The target is the Mn-dependent transcriptional regulator from Clostridioides difficile.

Target sequence: MHSLFLEENYLEAIYIVSLRKKDVRNVDITKEMKIAKSSVAAAIQRLVERGYITYEEDKIVRFTQSGLKIAKKIYRKHVFLAKILKHIGVDEETAEKEACKIEHIISDDSFEKINNYFKKEIHTLNL

Starting nanobody, numbered sequentially along the chain: EVQLVESGGGLVQAGGSLRLSCVASGIIIRNEVMAWYRQPPGNERDWVATIVDEQALYADSVKGRFTVSRDNAKNTLYLQMNSLEPEDTATYYCWDLDDEIWGQGTLVTVSS

The predicted pose of the binder on its target:
Amino acid sequence: MHSLFLEENYLEAIYIVSLRKKDVRNVDITKEMKIAKSSVAAAIQRLVERGYITYEEDKIVRFTQSGLKIAKKIYRKHVFLAKILKHIGVDEETAEKEACKIEHIISDDSFEKINNYFKKEIHTLNL
Amino acid sequence: EVQLVESGGGLVQAGGSLRLSCVASGIIIRNEVMAWYRQPPGNERDWVATIVDEQALYADSVKGRFTVSRDNAKNTLYLQMNSLEPEDTATYYCWDLDDEIWGQGTLVTVSS
Repeated sequence: MHSLFLEENYLEAIYIVSLRKKDVRNVDITKEMKIAKSSVAAAIQRLVERGYITYEEDKIVRFTQSGLKIAKKIYRKHVFLAKILKHIGVDEETAEKEACKIEHIISDDSFEKINNYFKKEIHTLNL
Repeated sequence: EVQLVESGGGLVQAGGSLRLSCVASGIIIRNEVMAWYRQPPGNERDWVATIVDEQALYADSVKGRFTVSRDNAKNTLYLQMNSLEPEDTATYYCWDLDDEIWGQGTLVTVSS
């Protein structure tokens, strides 16, 4: 469980950096996650072994199709959960922290049902 | 084949506005993560803005001045650029993150 959360956190961080920087490098992930360089290096090696990213001589972190699919899914859960929490009155800092935790434990089915319900309600209210 | 074609660049005075367009073919832009990059003369390409689903992200240097959007019916990505400064002078490129495809670019020149 803890190692799964850790891997998803790294994939999400890589994805977030990729949204604003074409070539993602270890230092970018270190800055995004605010963790030790050695921890990032070890995680990159594990993610390569798991087939989620590639990391070659140019030292650019690239997603495989499977890694990208996981990263996009987790990011979308985060953004929506944080948005919903803020919408119902949770302060921004708490909403981001709680979304970051919930995104890893909520099932895909539960997320989709919540997503569909609130998208309908938000659209209706935002006339 | 996937193609991205930028347009709307030109010469504009500082404080002016331009709207750039990126027309996509061979993909459905609604499903893509799309971005704008710019390359100032003699420099590397710098990130400007990204649109993912309904969320837009901006570089600090353009936040509040630029707006990225898309029109799914026209399969077109837009960059509305307001309050332009000479430092915004660059060739602007459309980027499809999912397919890793660049457009050919459109030049924006902001004169003082």

All structures and effects described here are computed, so each outcome is a prediction rather than a measurement.

## Mutant 1: T50V

As a result of T50V, much of the predicted affinity is lost. In the starting design, our first template, Thr50 of the binder's CDR2 lies against Leu19, in a target helix, and hydrogen-bonds to its backbone. Valine has nearly the same shape but no hydroxyl, and the mutant cannot be placed reliably on the target. The hydrogen bond therefore seems important, and Thr50 stays.

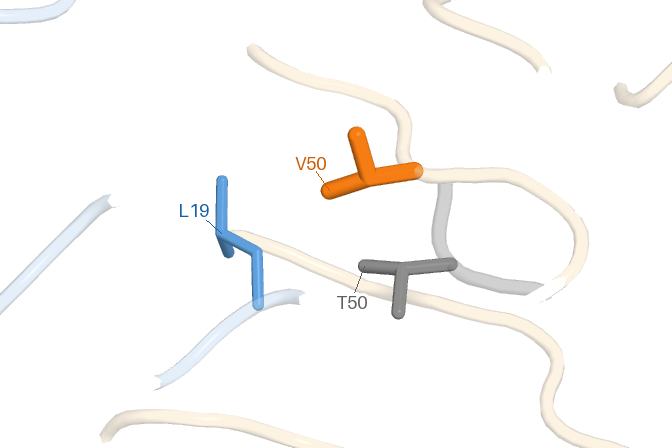
T50V beside target Leu19, with the old side chain in gray, the new one in orange and the target in blue. Here and below, any dashes link polar atoms that lie close in one sampled model; the text follows the consensus of the predictions, so the two can differ.

## Mutant 2: L57F/L97I

Predicted affinity following L57F/L97I turns out far lower. In the template, Leu57 of CDR2 touches target Leu19, while Leu97 of CDR3 touches target Ser18 and Leu19. Both replacements are hydrophobic, yet no dependable complex emerges. Shape may matter as well as hydrophobicity, although the pair does not reveal which mutation is responsible. Neither is kept.

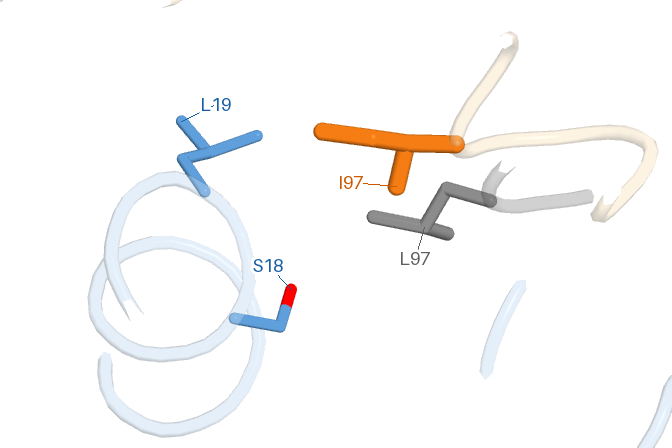
L97I with target Ser18 and Leu19.

## Mutant 3: E32H

When E32H is applied, modelled binding strengthens greatly. Glu32 of CDR1 has no consistent contact, and His32 only grazes target Lys72, but the surroundings change. The backbone of binder Asn31 now hydrogen-bonds to Lys72, and binder Val33 settles against target Tyr15 and Leu19.

In exchange, binder Asp53 loses its salt bridge to target Arg76, Gln55 leaves target Val79, and Leu97 leaves target Leu19. The benefit appears indirect, perhaps arising from a better seating of CDR1. This mutant becomes the template.

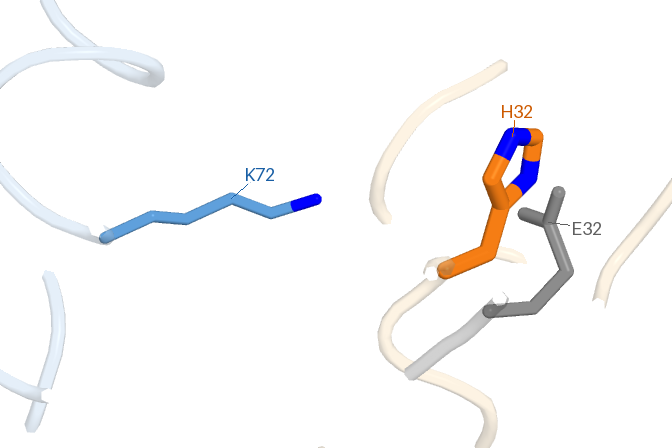
E32H with target Lys72.

## Mutant 4: L57D

Carrying L57D, the binder forms a much weaker predicted interaction than the template does. Leu57 makes a nonpolar contact with target Leu19, whereas the aspartate mutant has no well-defined binding position. A carboxylate is costly to strip of water, and a leucine neighbor offers nothing in return, which could explain the result. Leu57 is retained.

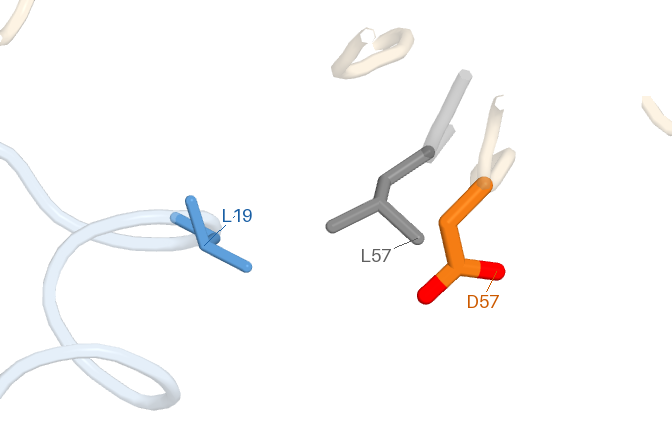
L57D with target Leu19.

## Mutant 5: T50W

With T50W in place, the binder is predicted to underperform the template by a wide margin, and its placement becomes uncertain. Tryptophan is probably too bulky to sit where Thr50 meets target Leu19, and it cannot reproduce the geometry of threonine's bond to the backbone. Together with T50V, this suggests a need for both small size and a hydroxyl. The template is unchanged.

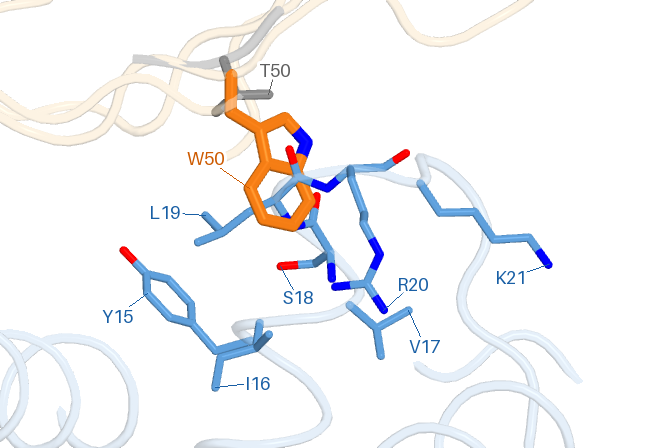
T50W laid onto the template's pose, with target residues Tyr15 through Lys21.

## Mutant 6: L57N

The binder is changed by L57N, and what follows for predicted binding is severe impairment. The model no longer settles on a complex. Asparagine is close to leucine in size and carries no charge, so charge alone cannot account for the earlier result with aspartate. A polar group seems a poor partner for target Leu19, and the mutation is dropped.

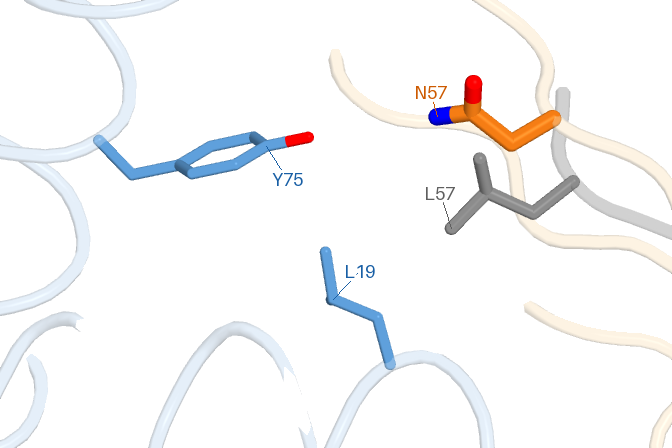
L57N with target Leu19 and Tyr75.

## Mutant 7: L57R

As a result of L57R, computed affinity falls steeply, again without a trustworthy binding position. Arginine puts a long, positively charged side chain where Leu57 meets target Leu19, next in sequence to the target's own Arg20. Negative, neutral and positive polar residues have now all fared badly here, which points to a need for nonpolar contact. Leu57 stays.

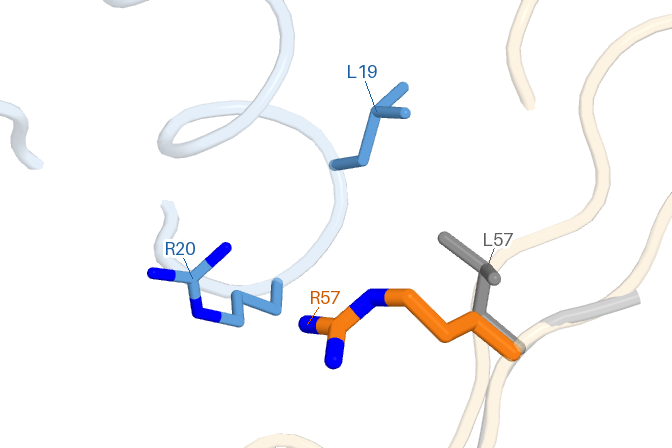
L57R laid onto the template's pose, with target Leu19 and Arg20.

## Mutant 8: E54D

Predicted affinity following E54D is essentially unchanged. Neither glutamate nor aspartate at this CDR2 position holds a lasting contact with the target. Shortening the side chain while keeping its charge thus has little to disturb, and the template keeps Glu54.

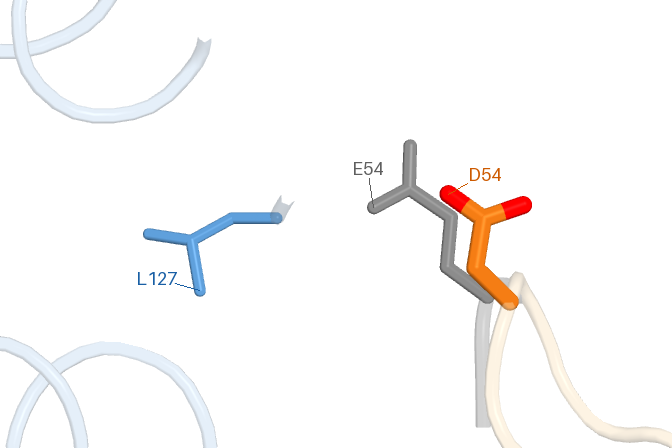
E54D with target Leu127.

## Mutant 9: Q55N/E100Q

When Q55N/E100Q is applied, predicted binding should persist at about the same strength. Gln55 of CDR2 hydrogen-bonds to target Tyr75, while the shorter asparagine gives up that bond and merely brushes target Val79 and Lys83. In CDR3, both Glu100 and Gln100 have only a glancing contact with Arg62, in a target loop. The Tyr75 bond looks dispensable, unless the two mutations offset each other. Neither is carried forward.

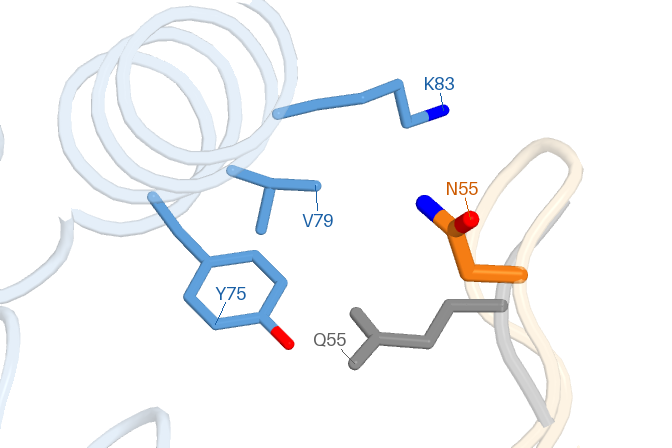
Q55N with target Tyr75, Val79 and Lys83.

## Mutant 10: H32P

Carrying H32P, the binder is expected to interact far more weakly than the template, and it cannot be docked with any certainty. His32 scarcely reaches target Lys72, so the loss of that contact is an unlikely explanation. Proline restricts the backbone and may distort the stretch of CDR1 through which Asn31 and Val33 engage the target. His32 is retained.

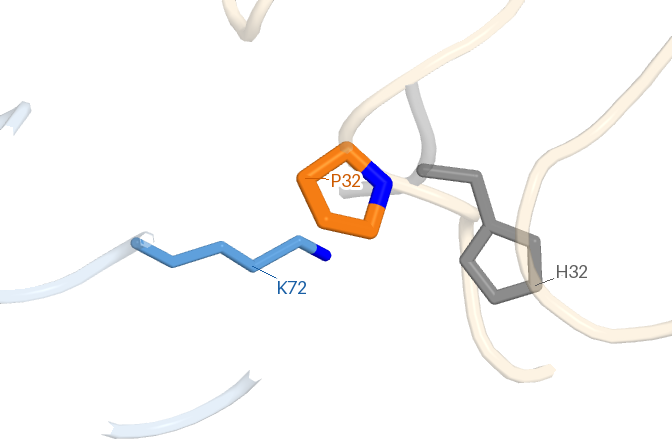
H32P laid onto the template's pose, with target Lys72.

## Mutant 11: D53K

With D53K in place, the binder falls far short of the template in predicted binding. Asp53 of CDR2 makes only light contact with target Arg76 in this template, but lysine brings a positive charge close to that arginine. Neighboring binder Val52 also loses its contact with target Tyr75. Repulsion plausibly pushes this part of the loop away, and the mutation is discarded.

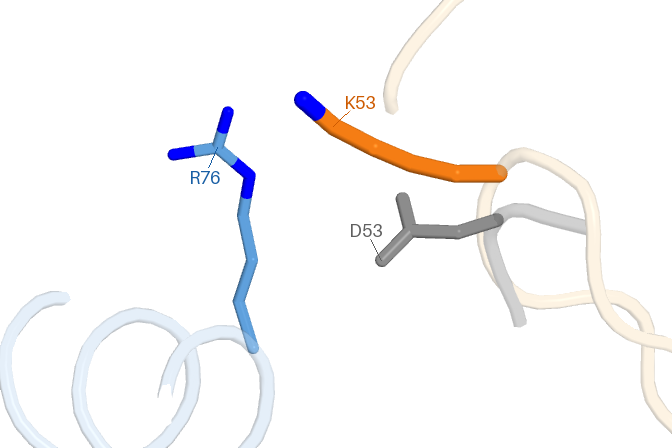
D53K with target Arg76.

## Mutant 12: V52I/L57I

The binder is changed by V52I/L57I, and the predicted consequence is a large impairment. Both CDR2 positions keep their partners on the target: Ile52 touches Leu19 and Tyr75, and Ile57 touches Leu19. Elsewhere, however, binder Val33 separates from target Tyr15 and Leu19, and binder Gln55 loses its hydrogen bond to Tyr75.

An extra carbon at position 52 or altered branching at 57 may shift the binder enough to spoil nearby contacts. Their effects cannot be separated, and neither is kept.

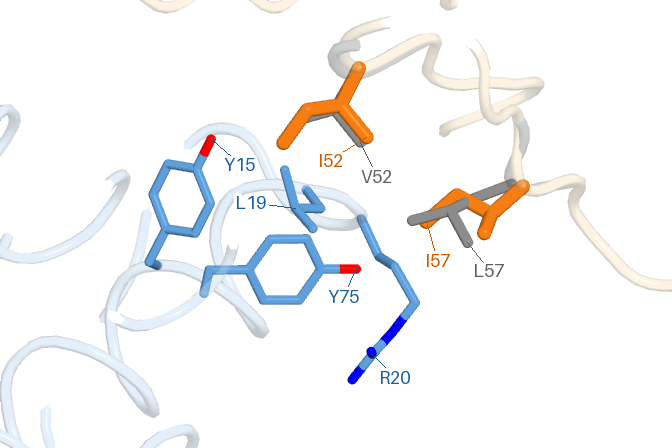
V52I/L57I with target Tyr15, Leu19, Arg20 and Tyr75.

## Mutant 13: N31D/Q55V

As a result of N31D/Q55V, predicted affinity is neither appreciably gained nor lost. Asp31 preserves the hydrogen bond to target Lys72, as is reasonable for a bond made by the binder's backbone. Val55 trades glutamine's bond to target Tyr75 for a nonpolar contact with target Val79. Position 55 again seems accommodating, and the template stands.

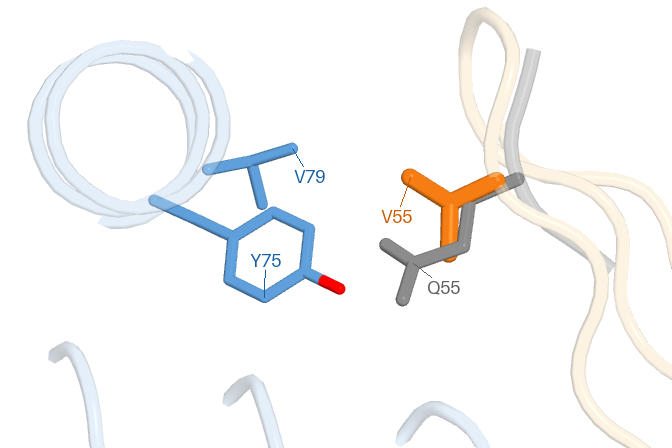
Q55V with target Tyr75 and Val79.

## Mutant 14: N31L

Computed affinity following N31L turns out about the same. Even with a hydrophobic side chain, binder position 31 keeps its backbone bond to target Lys72, suggesting that the main chain is what counts here. Binder Val33 loses contact with target Leu19 at no evident cost. Asn31 remains in the template.

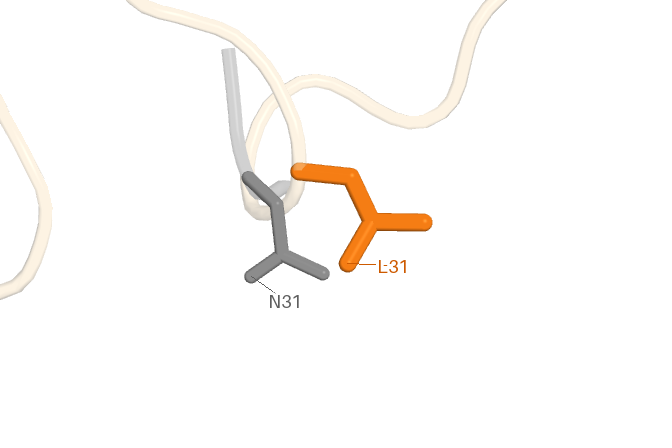
N31L, with no target residue near enough to be drawn.

## Mutant 15: V33T/E100R

When V33T/E100R is applied, binding is predicted to strengthen. Val33 of CDR1 touches target Tyr15 and Leu19. Threonine gives up Leu19 but stays against Tyr15 and adds a hydrogen bond to it. In CDR3, Glu100 hardly meets target Arg62, whereas Arg100 lies along it and hydrogen-bonds to the backbone of target Phe63. The salt bridge from binder Asp53 to target Arg76 also returns.

The two arginines bring like charges together, but arginines can stack, and the added contacts may outweigh the repulsion. Neither mutation is tested alone, so the credit belongs to the pair. Both join His32 in the new template.

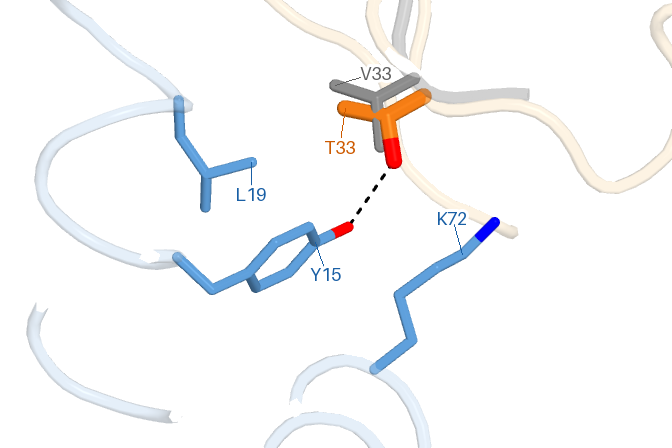
V33T with target Tyr15, Leu19 and Lys72.

## Mutant 16: T33E/T50V

Carrying T33E/T50V, the binder has a far weaker modelled interaction than the template, with no reliable arrangement on the target. The mutations remove the threonines that hydrogen-bond to target Tyr15 and to the backbone of target Leu19. T50V alone was very damaging in the starting design and could suffice here, so little can be concluded about Glu33. Both threonines stay.

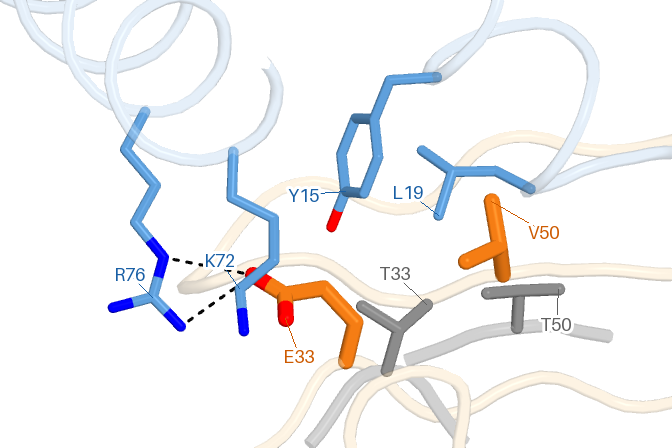
T33E/T50V with target Tyr15, Leu19, Lys72 and Arg76.

## Mutant 17: V52A/D53G

With V52A/D53G in place, the binder appears to match the template in predicted binding. Val52 rests against target Tyr75, while alanine only skims Tyr15, Leu19 and Tyr75. Glycine loses both the close contact and the salt bridge that Asp53 makes with target Arg76.

The contacts do not explain why these losses cost so little. The result does suggest that D53K suffers from introducing a positive charge more than from removing aspartate. The template is kept.

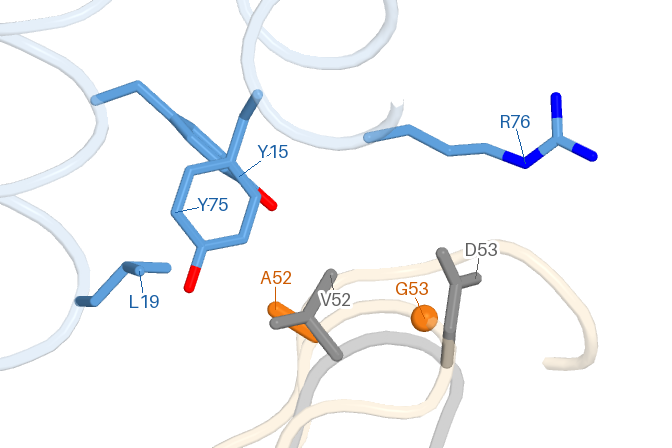
V52A/D53G with target Tyr15, Leu19, Tyr75 and Arg76.

## The resulting design

The best design overall is mutant 15, which carries E32H/V33T/E100R. Its interface is modelled with confidence, and it is predicted to bind far better than the starting nanobody.

Final sequence: EVQLVESGGGLVQAGGSLRLSCVASGIIIRNHTMAWYRQPPGNERDWVATIVDEQALYADSVKGRFTVSRDNAKNTLYLQMNSLEPEDTATYYCWDLDDRIWGQGTLVTVSS

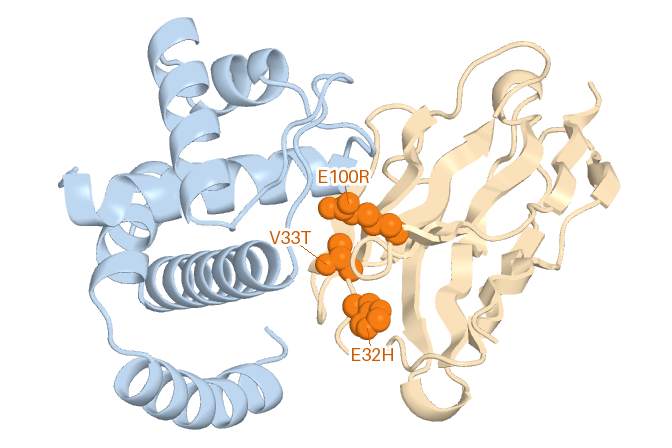
The whole final complex, with the target in pale blue, the binder in pale orange and the side chains that differ from the start as orange spheres.

## What the target wants from a binder

The predictions favor a close fit around target Leu19. Binder position 50 calls for threonine, small and able to hydrogen-bond to the target backbone. Position 57 calls for leucine: it is not among the final design's listed contacts, yet polar and charged replacements fare badly, as do the double mutants containing phenylalanine or isoleucine.

In CDR1, the predictions favor histidine at 32, with the backbone of residue 31 bonded to target Lys72. They also favor threonine at 33 together with arginine at 100, engaging target Tyr15 and the Arg62–Phe63 loop respectively.

Other binder residues complete the modelled interface. Tyr37, Trp95 and Trp102 meet target Lys22, Trp47 meets Leu19 and Arg20, and Asp98 forms a salt bridge with Lys72, although none of these is tested by mutation. Leu97, changed only as part of a pair, touches target Ser18 and Leu68.

The side chains at binder positions 31, 54 and 55 tolerate the changes tried, and 52 and 53 can shrink together. The predictions argue against valine or tryptophan at 50, polar residues at 57, isoleucine at both 52 and 57, proline at 32, and a positive charge at 53 facing target Arg76.